Side-chain changes in a minibinder against a Bacillus RapH N-terminal domain-containing protein

The surface covered on this Bacillus RapH N-terminal domain-containing protein is mostly helical, with aromatic and aliphatic side chains accompanied by several basic ones. All structures and outcomes here were computed, and no affinity was measured.

Target sequence: MGTIAAPVVGQKINEWYRHIKRLNVTDAEILRNEVKNELDLMEEDEQVVLYFQLMEFRHEQMLEYVNPSKNTVNKADYLRAVEGEGKRLTGIMEYYFNFFRGMYEFSKGEYIKSYYILSLCRKKT

Starting binder, 75 residues: DDPIIRELLDRLEELDKKLNPDTTQSEAIKAAFDLAEKVLKENKSDSPHVRKMLKTLAFQFIVEVIASGKVRPDN

This is the structural model for those sequences.
């Protein structure tokens, strides 16, 4: 049994994402490392592990925005890993997957794909 | 930290504060992309990469605004 509750790690991933969105690279990298260490001590939780994997992809997108010449990481491989682990994405994880995939496609100039993905992220009321 | 990126993010945050339930999704989308274009013009950027980055950040903002439900759907 782990020594860290999964919701605690999930909240740290939320804080990590907040810094990613603002391109606060130093803070984002500190939090990424803290999350990785805490995952080793966390009780088993597939959703938090999945959330971490999605945020790793988003972190690499941030690094490309800051310094595109230094970042050649296979971002598509991160997305494929999440999808390929066979989990049917639901709820908030499905939202983040489509959101981050949409940003990726948009950055590649795949505007038709990115706008379709935006429609998947719309809130239905 | 690229100053043009910071400028866009700060101005999108200001736009976010102005959004309300009377704003339509289409109006928010137009405002965000217009703001990215304005920032590009004011900084006289010729870089295709910078243009792509600013448009992608506007897209990020749009997705979050729409998902949050803070603006109303188009009629």
């Amino acid at each position: 049994m782990g020594t860290i509750a999964a919701p605690v790690v999930g909240q740290k991933i939320n804080e990590w994402y907040r810094h990613i969105k603002r391109l606060n690279v130093t803070d984002a990298e500190i939090l990424r490392n803290e999350v990785k260490n805490e995952l080793d001590l966390m009780e088993e939780d597939e959703q938090v592990v999945l959330y971490f994997q999605l945020m790793e992809f988003r972190h690499e997108q941030m690094l490309e925005y800051v310094n595109p010449s230094k970042n050649t990481v296979n971002k598509a491989d991160y997305l494929r890993a999440v999808e390929g682990e066979g989990k049917r994405l639901t709820g908030i994880m499905e939202y983040y997957f489509n959101f981050f995939r949409g940003m990726y496609e948009f950055s590649k100039g795949e505007y038709i794909k990115s706008y379709y993905i935006l429609s998947l992220c719309r809130k239905k009321t | 930290d690229d100053p043009i990126i910071r400028e866009l993010l700060d101005r999108l945050e200001e736009l976010d504060k102005k959004l309300n339930p009377d704003t339509t999704q289409s109006e928010a989308i137009k405002a965000a992309f217009d703001l990215a274009e304005k920032v590009l013009k004011e900084n006289k950027s010729d870089s295709p990469h910078v243009r792509k980055m600013l448009k992608t950040l506007a897209f990020q903002f749009i997705v979050e605004v729409i998902a949050s439900g803070k603006v109303r759907p188009d009629n």

In the starting model, binder helix 3 lay along target Y65, F99, M103, F106 and L118. Helix 1 met target R22 and L23, while helix 2 reached target F106 and R122. Each design was made from, and compared with, the best design so far.

V63L, in helix 3, gave a poorer predicted binder. Valine had nestled against target F99, L118 and C121, whereas the leucine design could not be placed reliably. The site may have lacked room for a longer side chain.

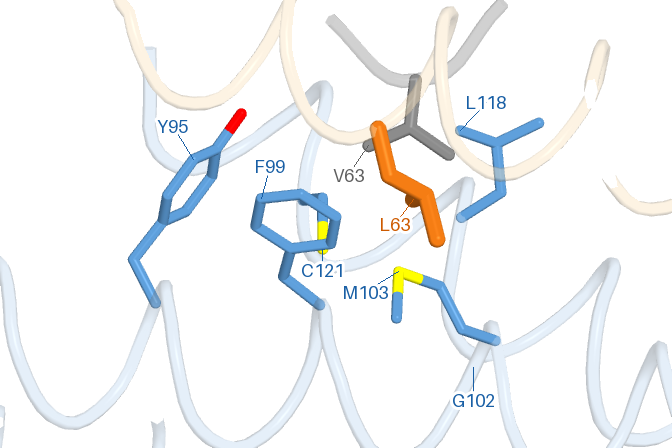
V63L with target F99, L118 and C121, showing the old side chain in gray, the new one in orange and target residues in blue. Here and below, any dashes link polar atoms that lie close in one sampled model; only those that persist from model to model count as bonds in the text.

E64A, one position along, greatly reduced predicted binding. The glutamate had made a hydrogen bond to target Y17 and a salt bridge to target K21, while leaning on target F99. Alanine can make neither polar interaction, a plausible cause, though no dependable complex emerged.

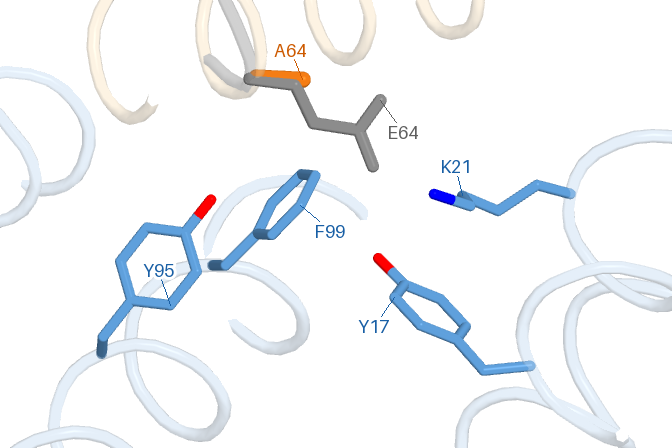
E64A laid onto the earlier design's pose, with target Y17, K21 and F99.

With P73E, predicted binding was essentially unchanged, and proline stayed. Neither residue at this binder loop position made steady contact with the target.

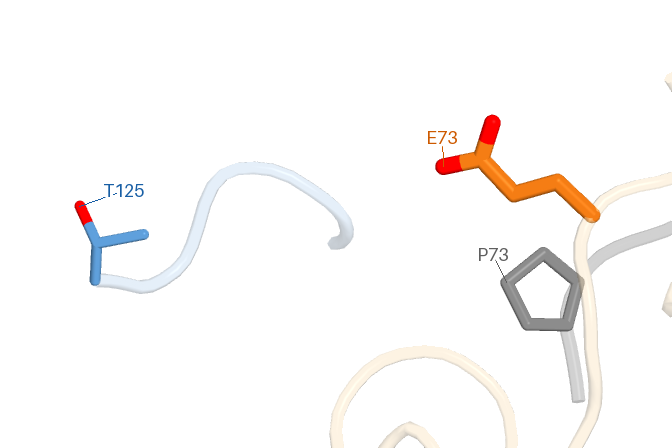
P73E with target T125.

I5E, in helix 1, was neither favored nor disfavored by the calculation and was not kept. Glutamate rested against target L23 as isoleucine had, presumably through its methylene groups, and binder H49 gained contact with target Y65.

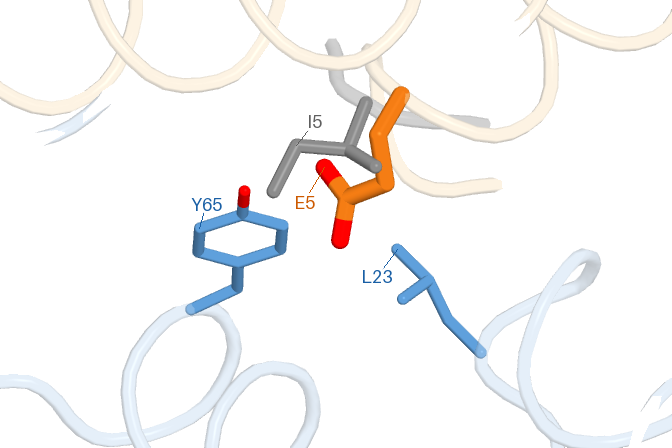
I5E with target L23 and Y65.

L9F and F59M together made a much poorer predicted binder, with no trustworthy pose. In helix 1, L9 had touched target R22, while F59 in helix 3 had sat among target G102, M103, F106 and S114. Losing that ring was a likely cost, but the two changes were not separated.

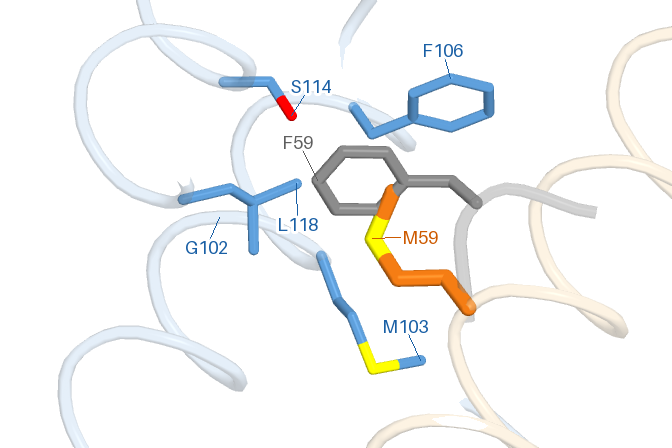
F59M with target G102, M103, F106 and S114.

The helix 3 pair T56L and V63Y was disfavored by the calculation. Threonine had lain against target Y65 and F106, and valine against target F99, L118 and C121. Either larger replacement might have crowded the interface, though the new placement was too uncertain to tell.

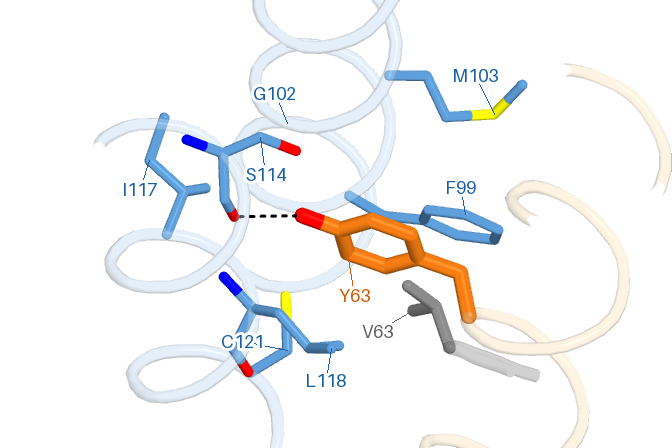
V63Y with target F99, L118 and C121.

K52L, in helix 3, was expected to hurt badly. Lysine had contacted target S107 and hydrogen-bonded to its backbone. The leucine design found no convincing pose, perhaps because this position preferred a long, charged side chain.

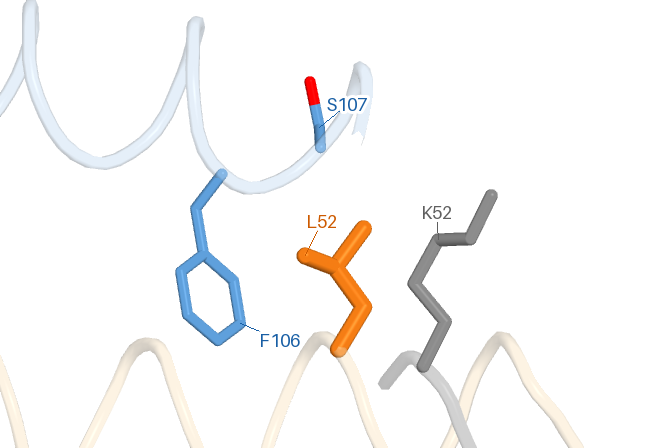
K52L with target F106 and S107.

A67V, farther along that helix, sharply reduced predicted binding and left the binder's position unresolved. Alanine had sat against target Y95, possibly too closely to admit a branched side chain.

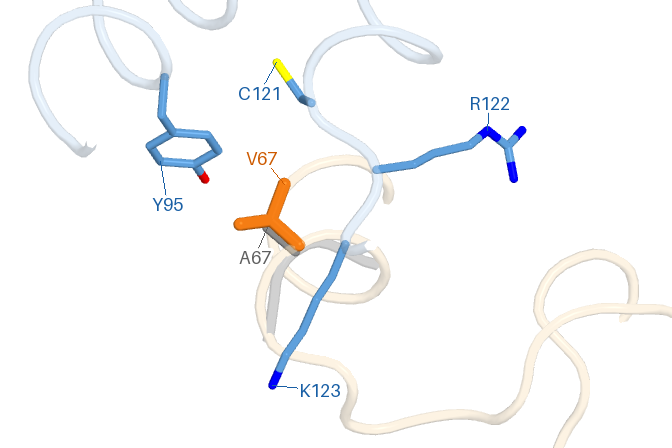
A67V laid onto the earlier design's pose, with target Y95, C121 and R122.

Combining K52Y with E64M produced a poorer predicted binder that could not be positioned with confidence. It removed both the lysine beside target S107 and the glutamate that engaged target Y17 and K21, so neither change could be blamed alone.

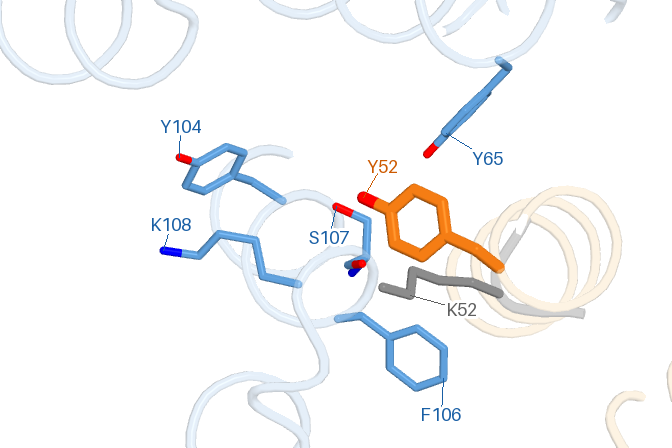
K52Y laid onto the earlier design's pose, with target Y65, F106 and S107.

I5M improved predicted binding and replaced the start as the best design so far. Methionine touched target L23, as isoleucine and glutamate had, so the contacts did not explain the gain, although a flexible nonpolar chain may have fitted better. Binder K52 lost its hydrogen bond to the backbone of target S107, suggesting that this bond was dispensable.

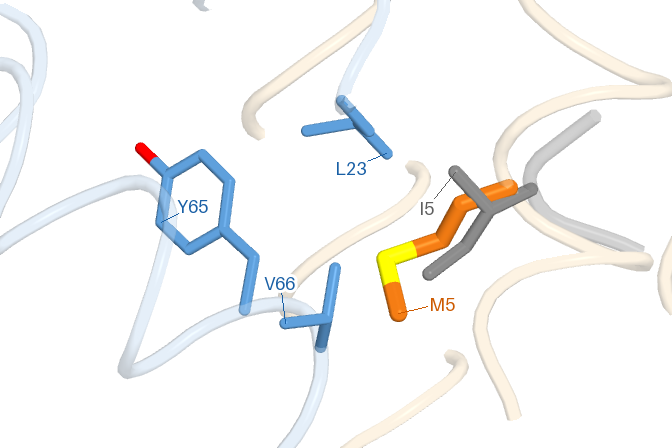
I5M with target L23, Y65 and V66.

K52L, now made alongside binder M5, was disfavored by the calculation. Leucine preserved lysine's contact with target S107, which suggested that lysine's charge or reach mattered beyond simple packing.

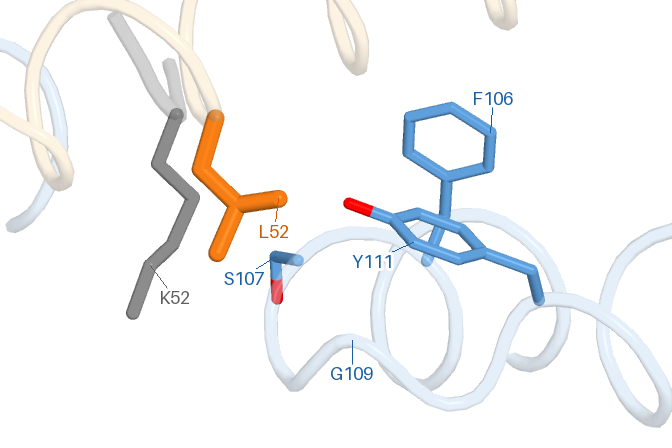
K52L with target F106, S107 and Y111.

With K52H, predicted binding was reduced. Histidine gave up target S107 and only grazed target Y111, while binder H49 lost a hydrogen bond to the backbone of target Y65. A shorter polar ring apparently could not stand in for lysine.

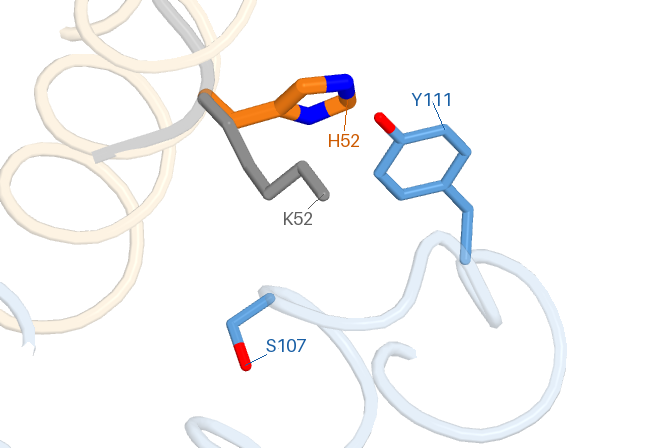
K52H with target S107 and Y111.

R6E, in helix 1, was expected to hurt. In the best design so far, arginine hydrogen-bonded to target N24 and the backbone of target L23. Glutamate merely brushed target R22, so the reversed charge seemed a poor trade for arginine's reach and hydrogen-bond donors.

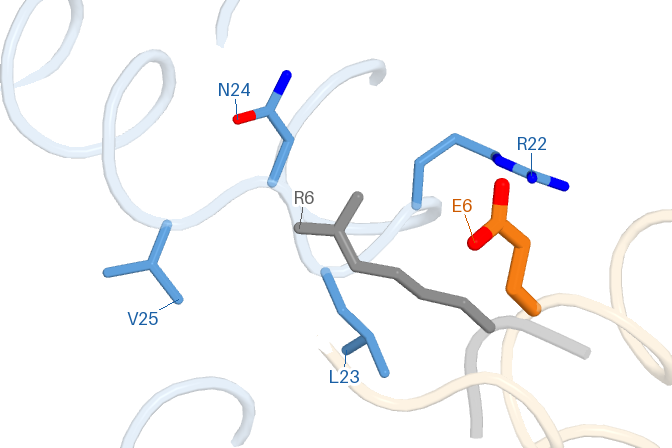
R6E with target R22, L23 and N24.

The calculation strongly disfavored F59W. Phenylalanine had fitted among target G102, M103, F106, S114 and Y115, and no reliable arrangement was found with tryptophan. Together with the earlier design containing F59M, this hinted at a pocket suited to a single ring.

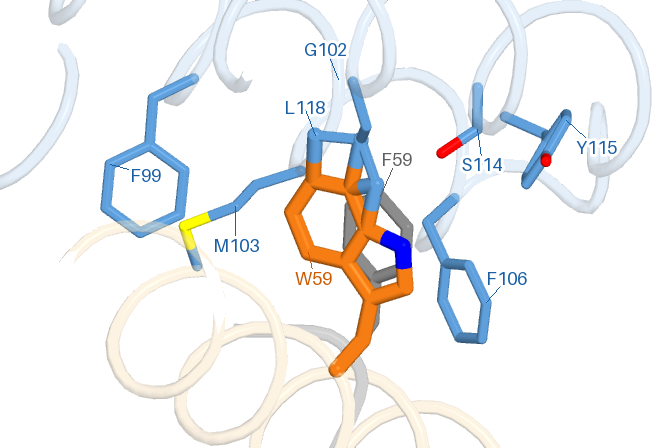
F59W with target G102, M103, F106, S114 and Y115.

M53V, in helix 3, gave a much better predicted binder and was carried forward. Both side chains lay against target Y65, but with valine, binder I66 gained contact with target L118. The smaller residue may have let the helix settle more closely along its length.

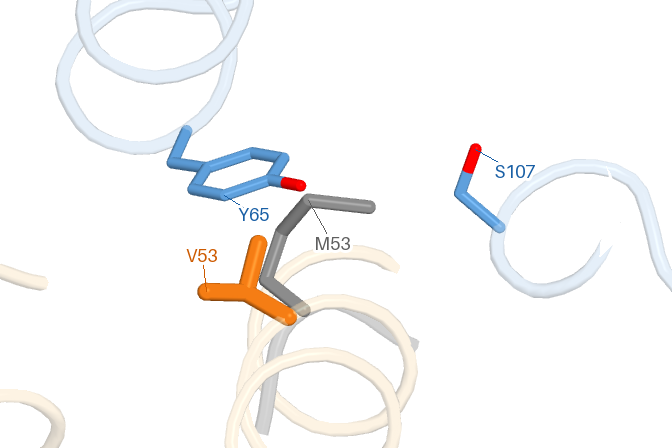
M53V with target Y65 and S107.

M5I with D10Y, both in helix 1, reduced predicted binding severely. Methionine's packing against target L23 and Y65 dwindled to glancing contact, and tyrosine found no steady partner to replace aspartate's salt bridge with target R22. Binder R6 also lost its hydrogen bond to target N24, although binder E64 gained one to target Y17. The reversion undid an earlier gain, so the cost could not be assigned to D10Y alone.

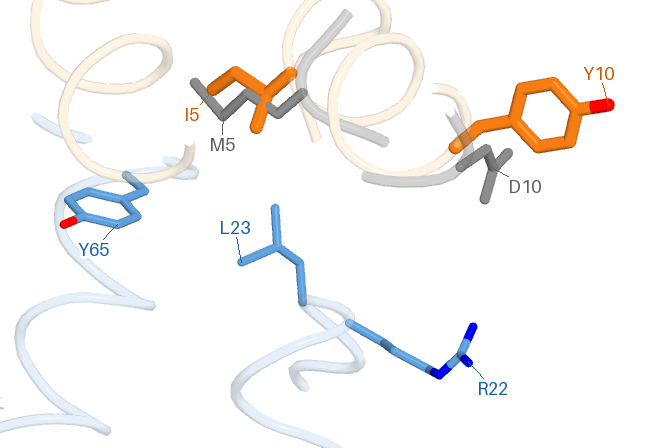
M5I and D10Y with target R22, L23 and Y65.

D2L with Q25E was favored by the calculation, and both changes were kept. In helix 1, aspartate's contact with target V66 gave way to a nonpolar pairing of leucine with target L23. In helix 2, glutamine had scarcely reached target R122, whereas glutamate formed a salt bridge with it. Either change, or both, could have supplied the gain.

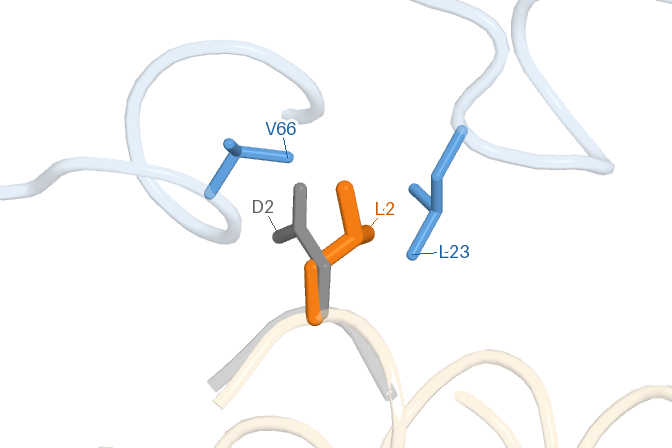
D2L with target L23 and V66.

F33L, in helix 2, left predicted binding about the same and was not adopted. Phenylalanine had rested on target F106, while leucine only skimmed target Y115, so that aromatic contact appeared to contribute little.

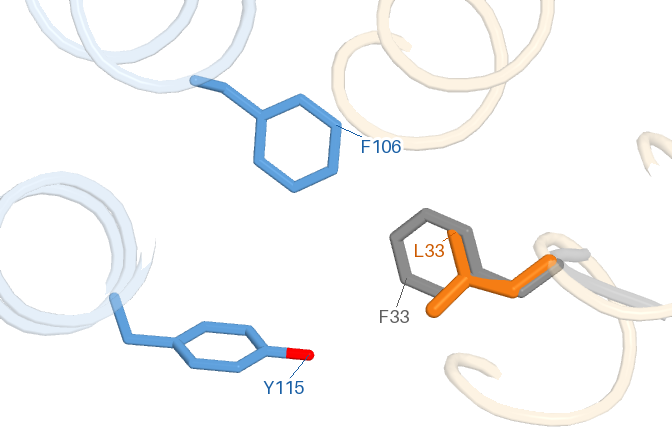
F33L with target F106 and Y115.

The best design overall carried D2L, I5M, Q25E and M53V. It was a far better predicted binder than the start, and its interface was modelled with confidence.

Its sequence: DLPIMRELLDRLEELDKKLNPDTTESEAIKAAFDLAEKVLKENKSDSPHVRKVLKTLAFQFIVEVIASGKVRPDN

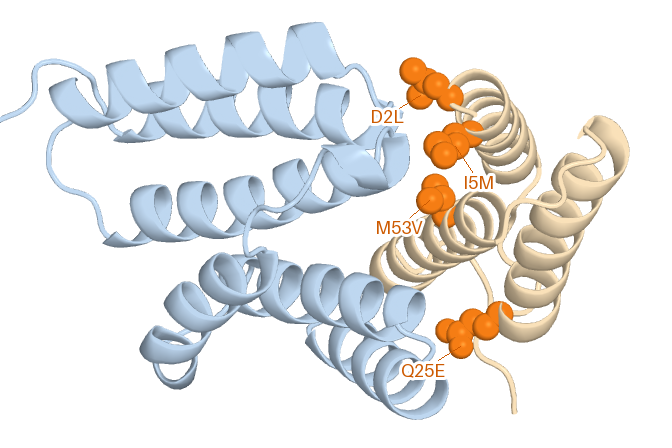
The whole final complex, with the target in pale blue, the binder in pale orange and the side chains that differ from the start as orange spheres.

Taken together, the predictions favored a closely fitted helix 3 across the target's hydrophobic surface. That meant phenylalanine at binder position 59, compact valines at 53 and 63, and alanine at 67 against target Y95. Charged side chains were preferred at two further positions: binder E64 paired with target K21, and binder K52, in the final model, with the target's own E64. Binder Q60 hydrogen-bonded to target R58 but was never varied.

Around that helix, the favored design placed nonpolar L2 and M5 against target L23, with binder R6 donating a hydrogen bond to that residue's backbone. Binder acids met the target's arginines, D10 and E13 at R22 and E25 at R122, though none was tested alone. The predictions argued against extra bulk at binder positions 59, 63 and 67, against removing the charges at 52 and 64, and against reversing the charge at 6.